Mutating an antibody Fv against an SCP2 sterol-binding domain

The target, an SCP2 sterol-binding domain-containing protein from a Deltaproteobacteria bacterium: MAEPLSVKPIFEAMPFSLNKEAVKEAAAVYQFNLSGEGGGQFVVAIKNGACTVQEGVTPAPDATISAAAADYLSVVTGAVPFGLAYINGRLKVEGDLRLVLRLGTYFAPQS

The starting Fv: VH: EVQLQESGPSLVKPSQTLSLTCSVTGDSAPIVVINWIRKFPGNKLEYMGYILSERIIFYNPSLESRISITRDTSKNQYYLQLNSVTTEDTATYFCARNSKYDPFVYWGQGTTLTVSS VL: QAVVTQESALTTSPGETVTLTCRSSTGAVTTLNDANWVQEKPDHLFTGLIGGTSNRLPGVPARFSGSLIGDKAALTITGAQTEDEAIYFCALAYNDLRVFGGGTKLTVL

Computed backbone of the complex, before any changes:
């Protein structure tokens, strides 16, 4: 039986995919609001060289990313580039866009 | 360790439907994108489309009326169907898997299809 | 329909630096086009090299780098080696669609 579409495994993997050197001095709280089938609300905090992920809402995130769950999945799996999704309105960002642009670097492999 | 292998017929007649299988081994990622790409005689590559899930599929507009991409996750297999083929569909067909934020990281060896009467 | 253009062939020598380019018919190539570079060796052996314009993929030798130069995406091989003789394709993103260039045959003599 095929598993239901869900963003949750992506978020559950984030703490274990962290590039420790890239996040050494980073501190930011991100709110994700992902609509539609398989979506949800997630809070991602980067602090003290670590990443935590919780389902839910935080009152004062540094940045908020909103998208349909399908668009978010397409971006994080390499199907659609982030920049194109943002410019075309498939991802919306409120708050500090620079922090959102940096977010991808926190999970890139260190060579 | 991720390995992809394309399989299917080597010869199909015009107007028939091409059906190809991509078998993936060594892959434990929770969400996988598989792309289909073909290489024509003369070194031209054409991106055909991708599947992320049954609800998230992209087709190159040039093929949209003829192409279907599906999967069976229990077998870790991905399928390409191309209807109403002509000799212009003669090519080597590849599947390729994304990794993280990057497309086309792992490629299969390709399978060559000739469309001929 | 966007057309992606590459040099058809380039020749270099071992130890030399060579740059391959990738041009879009729709205008200047930017990071929004998310340039990808792949290498094809004989018998359809494709290997991903560069993603996201400049990100070297795992296992790719450090002599390969990606960048934007002027209005084009570029693949630079610093200190070319004889095993780098291959066909190199770039791909540019236009939303969900990827469009490949015609490929550059690199000869290393």
């Amino acid at each position: 039986m095929a598993e239901p579409l869900s963003v949750k495994p992506i978020f559950e993997a984030m703490p274990f995919s962290l590039n420790k050197e890239a996040v050494k001095e980073a501190a930011a709280v991100y709110q994700f609001n992902l609509s539609g089938e398989g979506g949800g609300q997630f809070v991602v905090a980067i602090k003290n060289g670590a990443c935590t992920v919780q389902e839910g809402v935080t009152p004062a995130p540094d940045a908020t990313i909103s998208a349909a769950a399908a668009d978010y999945l397409s971006v994080v799996t390499g199907a659609v580039p982030f920049g194109l999704a943002y410019i075309n309105g498939r991802l919306k960002v409120e708050g500090d866009l620079r922090l959102v642009l940096r977010l991808g670097t926190y999970f890139a492999p260190q060579s | 360790e991720v390995q992809l292998q394309e399989s299917g017929p080597s010869l199909v007649k015009p107007s028939q439907t091409l059906s190809l299988t991509c078998s993936v081994t060594g892959d434990s990622a929770p969400i996988v994108v598989i792309n289909w790409i073909r290489k024509f005689p003369g070194n031209k590559l054409e991106y055909m489309g991708y599947i992320l899930s049954e609800r998230i599929i992209f087709y190159n507009p040039s093929l949209e009326s003829r192409i279907s991409i599906t999967r069976d996750t229990s077998k870790n297999q991905y399928y390409l169907q191309l209807n109403s083929v002509t000799t212009e569909d003669t090519a080597t067909y590849f599947c390729a898997r994304n990794s993280k934020y990057d497309p086309f990281v792992y490629w299969g060896q390709g399978t060559t299809l000739t469309v001929s009467s | 329909q966007a057309v992606v253009t590459q040099e058809s062939a380039l020749t270099t020598s071992p130890g030399e630096t060579v740059t391959l380019t990738c041009r879009s018919s729709t205008g200047a190539v930017t990071t929004l086009n998310d340039a990808n570079w792949v290498q094809e060796k004989p018998d359809h052996l494709f290997t991903g090299l560069i993603g996201g314009t400049s990100n070297r993929l795992p296992g790719v030798p450090a002599r390969f780098s990606g960048s934007l130069i002027g209005d084009k995406a570029a693949l630079t091989i610093t200190g070319a080696q004889t095993e780098d003789e291959a066909i190199y394709f770039c791909a540019l993103a236009y939303n969900d669609l990827r469009v490949f260039g015609g490929g550059t045959k690199l000869t290393v003599l």

The site centers on the target's stretch from A70 to R90, where helical residues flank the G78 to P81 loop, and takes in parts of both ends of the chain. It is largely nonpolar, with exposed backbone and the charges of E37 and R90. Antibody residues carry H: for the heavy chain or L: for the light chain, numbered sequentially along each; residues without a prefix are the target's. Every structure and binding outcome here is computed, not measured. Each design is compared with the parent sequence, the best one so far.

1. Problem: Is predicted binding better after H:Y101F, L:L32F and L:N95D, or not? Solution: Better, yes, and this becomes the parent sequence. In CDR-L3, L:D95 turns a hydrogen bond with R90 into a salt bridge, alongside the one from L:D96. In CDR-H3, H:F101 sheds a hydroxyl, keeps V76 and adds G104. In CDR-L1, L:F32 holds G83 and I87 but gives up L84. Charge pairing and a less polar ring plausibly help, though the credit cannot be divided.

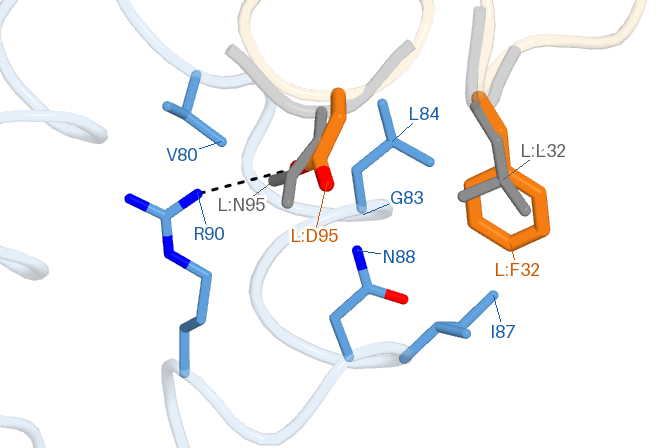
L:L32F and L:N95D near G83, L84, I87 and R90, with old side chains gray, new ones orange and target residues blue. Here and below, any dashes link polar atoms that lie close in one sampled model; the description keeps to bonds found in a majority of the models.

2. Problem: Should H:A29V, H:V33A and H:D102L be avoided? Solution: No, together they boost predicted binding, and the parent sequence takes them on. H:D102 in CDR-H3 only grazed G78, whereas leucine lies against P109, a nonpolar partner that H:K100 now leaves. H:F101 gains V75 and a backbone hydrogen bond with V76. In CDR-H1, H:A33 draws back from T77, and position 29 makes no lasting contact either way. A better seated CDR-H3 is the likeliest explanation.

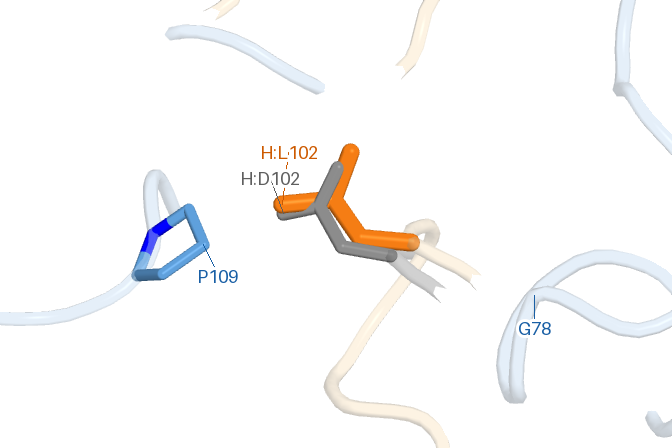
H:D102L beside G78 and P109.

3. Problem: Up, down, or flat: predicted binding after H:I56V, H:F101Y and L:R98Y? Solution: Down, a long way, so the parent sequence stays. The shorter H:V56 in CDR-H2 keeps L5 and A70 but misses L73. H:Y101 trades V75 for G104. In CDR-L3, L:R98 donated hydrogen bonds to the G78 and A79 backbone and rested on P81; tyrosine only brushes them. Several losses coincide, and none can be singled out.

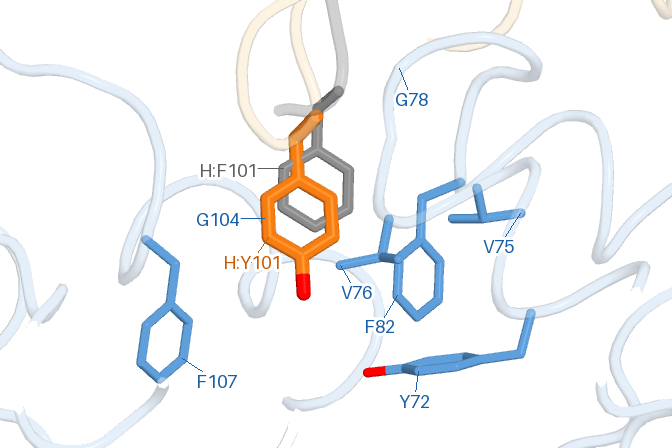
H:F101Y among V75, V76, F82, G104 and F107.

4. Problem: Please excuse the basic question, but what do H:Y50Q, H:L52K and L:F32R do to predicted affinity? Solution: They reduce it sharply, leaving no reliable model of the complex. In the parent sequence, CDR-H2 sets H:Y50 on A79 and H:L52 on L73 and T77, while L:F32 covers G83, L84 and I87. Burying polar or charged groups against these mostly greasy surfaces probably costs too much lost hydration.

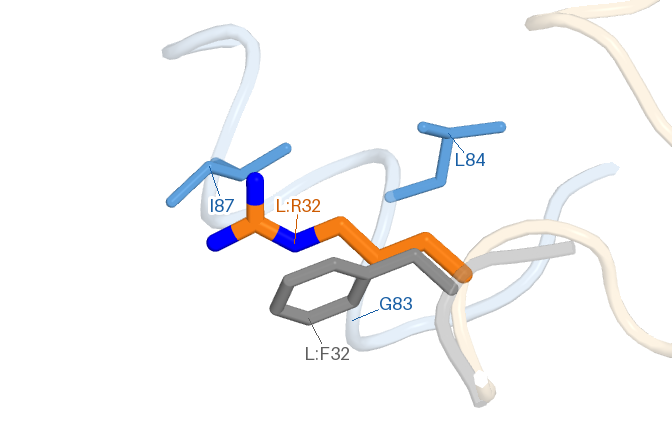
L:F32R, overlaid on the parent sequence's pose, near G83, L84 and I87.

5. Problem: Do H:A33V, H:K100G and H:P103A hurt binding? Solution: No, predicted binding is essentially unchanged, and they are not kept. H:V33 regains T77, but H:G100 lacks the side chain that lay on V76. H:F101 loses its packing on V75 and V76, and L:D96 leaves V80. H:A103 skims G78 as proline did. Gains and losses may cancel, and the lysine appears dispensable.

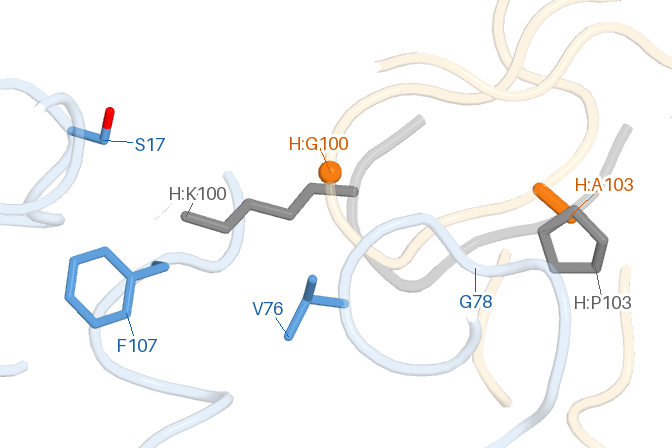
H:K100G and H:P103A near S17, V76, G78 and F107.

6. Problem: Are H:P30K, H:S53I and L:D95W harmful or helpful to the modelled complex? Solution: Very harmful, and the antibody docks differently. H:K30 in CDR-H1 loses the proline's contact with P9. Position 53 in CDR-H2, formerly at the edge of L5, now meets I87. L:W95 abandons the R90 salt bridge for V76, L103 and G104. These nonpolar contacts belong to another arrangement, so they cannot be read as additions to the old interface.

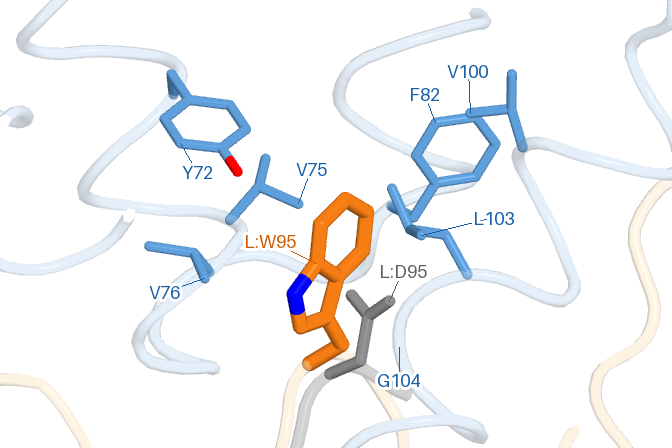
L:D95W near V76, L103 and G104, with the parent sequence overlaid on the new pose.

7. Problem: Is predicted binding better after H:P30F, H:S53I and L:D96T, or not? Solution: Not. It is far worse. L:T96 cannot form the aspartate's salt bridge with R90 and scarcely reaches V80. H:F30 shifts from P9 to I10, which H:I31 loses. H:I53 settles on L5, while H:I56 loses L5 and L73. The bulkier side chains seem to displace their neighbors just as a charge pair disappears.

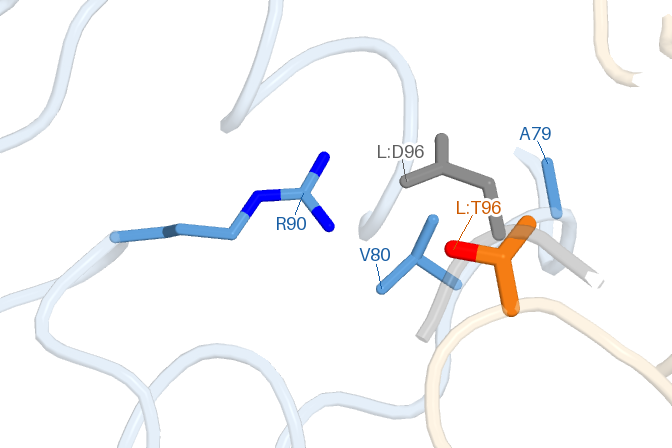
L:D96T beside A79, V80 and R90.

8. Problem: Should H:N98K, H:S99N and L:D95R be avoided? Solution: As a set, yes: predicted binding drops steeply, and no trustworthy pose emerges. H:N98 in CDR-H3 had hydrogen bonded to the T77 and G78 backbone, with H:S99 just within reach of the same residues. A long lysine probably cannot copy that close fit, and L:R95 would face R90 with a like charge.

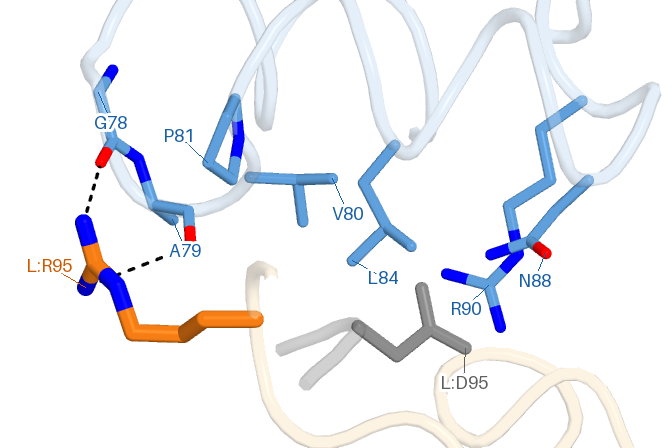
L:D95R with P81, L84, N88 and R90.

9. Problem: Up, down, or flat: predicted binding after H:I56T, L:D34Q and L:P58L? Solution: Down, by a wide margin. The smaller, polar H:T56 gives up packing on L5, A70 and L73, and the arrival of H:I31 and H:S53 at L5 does not make up for it. L:Q34 in CDR-L1 still sits on P81, while L:L58 in CDR-L2 leaves S111 and grazes Q110. As in design 3, a smaller residue 56 accompanies a fall, suggesting this patch needs filling.

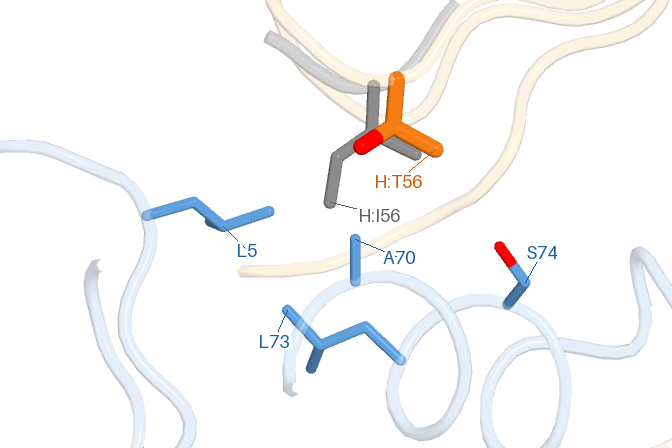
H:I56T facing L5, A70, L73 and S74.

10. Problem: What do L:P58L, L:D95Y and L:R98N do to predicted affinity? Solution: They leave it about where it was, so the parent sequence stands. L:Y95 swaps the R90 salt bridge for packing on L84 and N88, L:N98 loses hold of the G78 to P81 loop, and H:I56 leaves L5. However, L:L58 now spans P109 to S111, H:F101 reaches F107, H:L102 reaches A108, and L:F32 gains a backbone hydrogen bond with L84. These gains apparently compensate, so neither L:D95 nor L:R98 is indispensable.

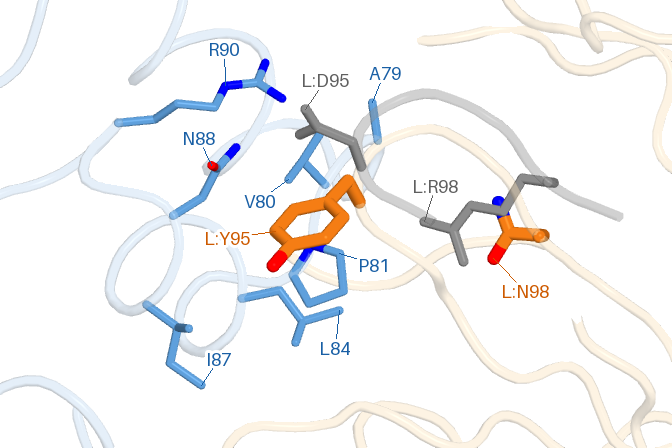
L:D95Y and L:R98N near P81, L84, N88 and R90.

11. Problem: Do H:Y50T, H:L52Y and L:D95K hurt binding? Solution: Yes, predicted binding suffers badly, with no dependable placement of the antibody. Threonine may be too short to cover A79, tyrosine too large for the leucine's place on L73 and T77, and lysine repelled by R90. Positions 50 and 52 also changed together in design 4, so their separate importance is unresolved.

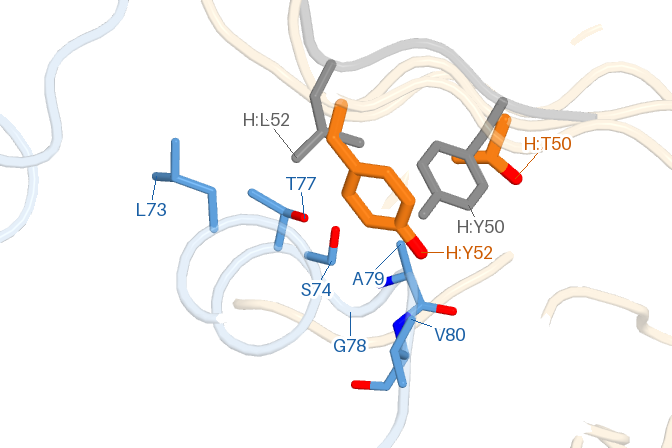
H:L52Y and H:Y50T, overlaid on the parent sequence's pose, near L73, T77 and A79.

12. Problem: Are H:S53M, H:I56V and H:P103H harmful or helpful to the modelled complex? Solution: Harmful, severely; the pose becomes uncertain. H:S53 and H:P103 had only glancing contact with L5 and G78, respectively, and may lack room to grow. Valine again shortens the side chain that covered L5, A70 and L73. Without a credible structure, these remain inferences.

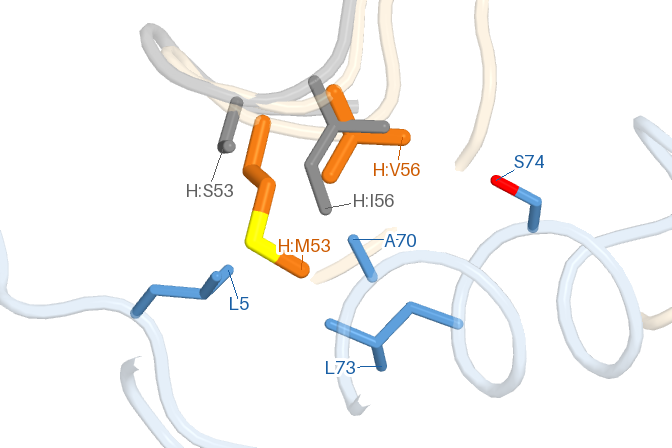
H:I56V and H:S53M, overlaid on the parent sequence's pose, near L5, A70 and L73.

13. Problem: Is predicted binding better after H:P30T, H:R55D and H:S99G, or not? Solution: Not. It is much worse. H:R55 in CDR-H2 formed a salt bridge with E37, while aspartate shares that residue's negative charge and makes no stable contact. H:T30 slips off P9, and H:G99 stays on the fringe of V76 to G78. Charge reversal is the natural suspect, though glycine could also loosen CDR-H3.

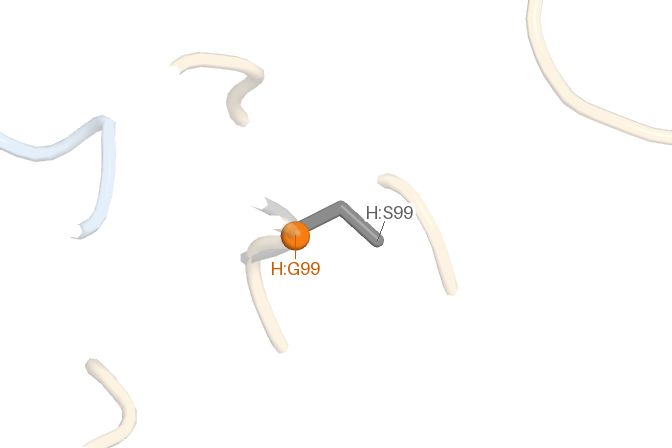
H:S99G, with no target residue close enough to draw.

14. Problem: Should H:K100Y, H:P103T and L:F32L be avoided? Solution: Not necessarily; the prediction is neutral, and the parent sequence is retained. H:Y100 leaves V76 to lie on M14 and F107 and hydrogen bond to the I10 backbone, while H:T103 bonds to the G78 backbone. Meanwhile, L:L32 misses L84, L:D95 loses its salt bridge and L:D96 leaves V80. Heavy-chain gains may be offset by light-chain losses.

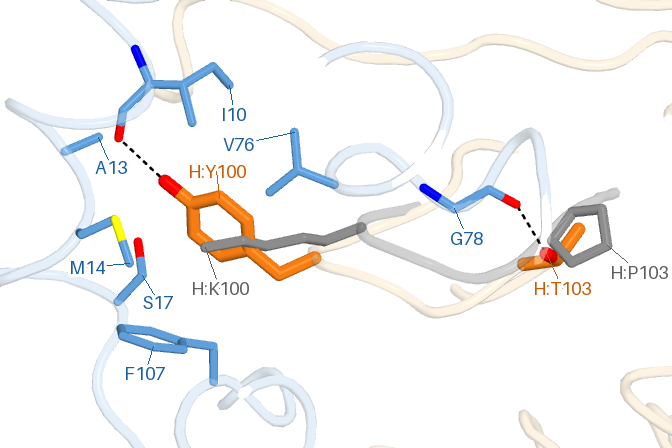
H:K100Y and H:P103T near I10, M14, G78 and F107.

15. Problem: Up, down, or flat: predicted binding after H:P30T, H:E54D and H:K100M? Solution: Up, and this is the new parent sequence. H:M100 keeps V76 and adds M14, S17 and F107, while H:F101 picks up F82 and F107. Methionine is long and flexible like lysine but uncharged, which plausibly suits this mostly nonpolar patch. H:D54 in CDR-H2 comes only lightly into contact with A2 and E3. H:T30 stays on P9 this time, so threonine alone is unlikely to explain design 13.

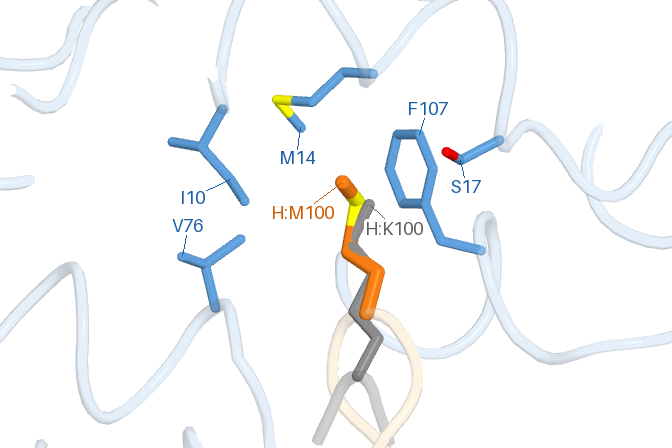
H:K100M among M14, S17, V76 and F107.

16. Problem: What do H:N98I, H:S99G and L:R98S do to predicted affinity? Solution: They reduce it greatly, and no convincing complex is found. Isoleucine cannot supply the asparagine's hydrogen bonds to T77 and G78, serine is probably too short to reach G78 and A79, and glycine makes CDR-H3 more flexible. Design 10 tolerated losing L:R98, so suspicion falls on the heavy-chain mutations, or on releasing the target's loop from both chains at once.

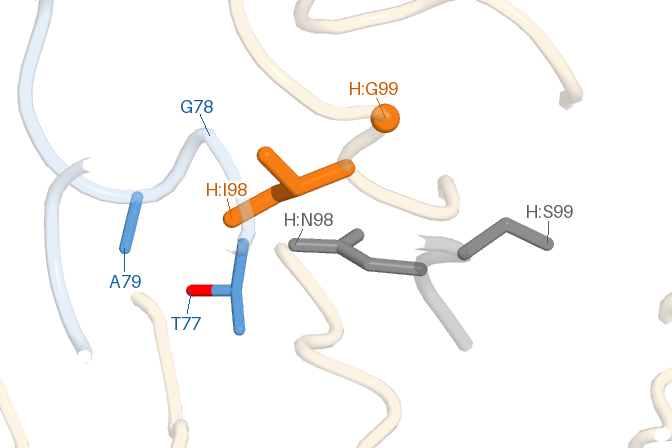
H:N98I and H:S99G beside T77, G78 and A79.

The best overall is design 15, which combines its mutations with those of designs 1 and 2. It has a confidently modelled interface and is predicted to bind far better than the starting Fv.

Its sequence: VH: EVQLQESGPSLVKPSQTLSLTCSVTGDSVTIVAINWIRKFPGNKLEYMGYILSDRIIFYNPSLESRISITRDTSKNQYYLQLNSVTTEDTATYFCARNSMFLPFVYWGQGTTLTVSS VL: QAVVTQESALTTSPGETVTLTCRSSTGAVTTFNDANWVQEKPDHLFTGLIGGTSNRLPGVPARFSGSLIGDKAALTITGAQTEDEAIYFCALAYDDLRVFGGGTKLTVL

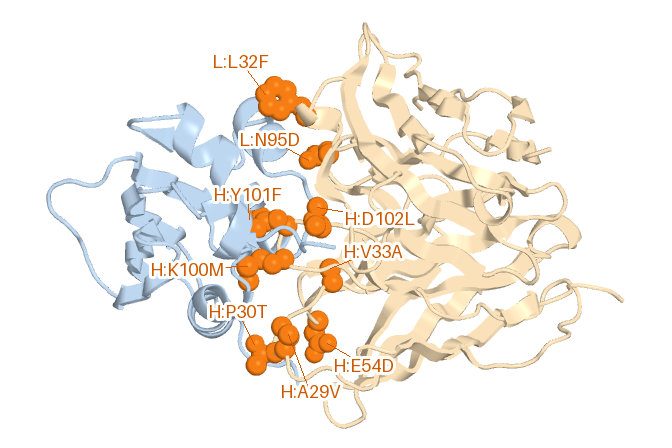
The final complex, with the target pale blue, the antibody pale orange and side chains that differ from the start as orange spheres.

What does this target want? Although every mutation was tested in company, the predictions favor a nonpolar CDR-H3 tip: H:M100 across M14, V76 and F107, H:F101 against V75, V76, F82 and F107, and H:L102 on P109. They also favor keeping H:Y50 on A79, H:L52 on L73 and T77, a full-sized H:I56 over L5, A70 and L73, and a hydrophobic residue such as L:F32 on G83 and I87.

Around that packing, they favor the compact amide of H:N98 at the T77 and G78 backbone, positive H:R55 opposite E37, and acidic L:D95 and L:D96 opposite R90. L:R98 adds hydrogen bonds to the target's loop, although it and L:D95 can be traded for contacts elsewhere. The predictions argue against like charges facing E37 or R90, polar replacements on the hydrophobic patches, bulk at H:S53, shrinking H:I56, and replacing H:N98.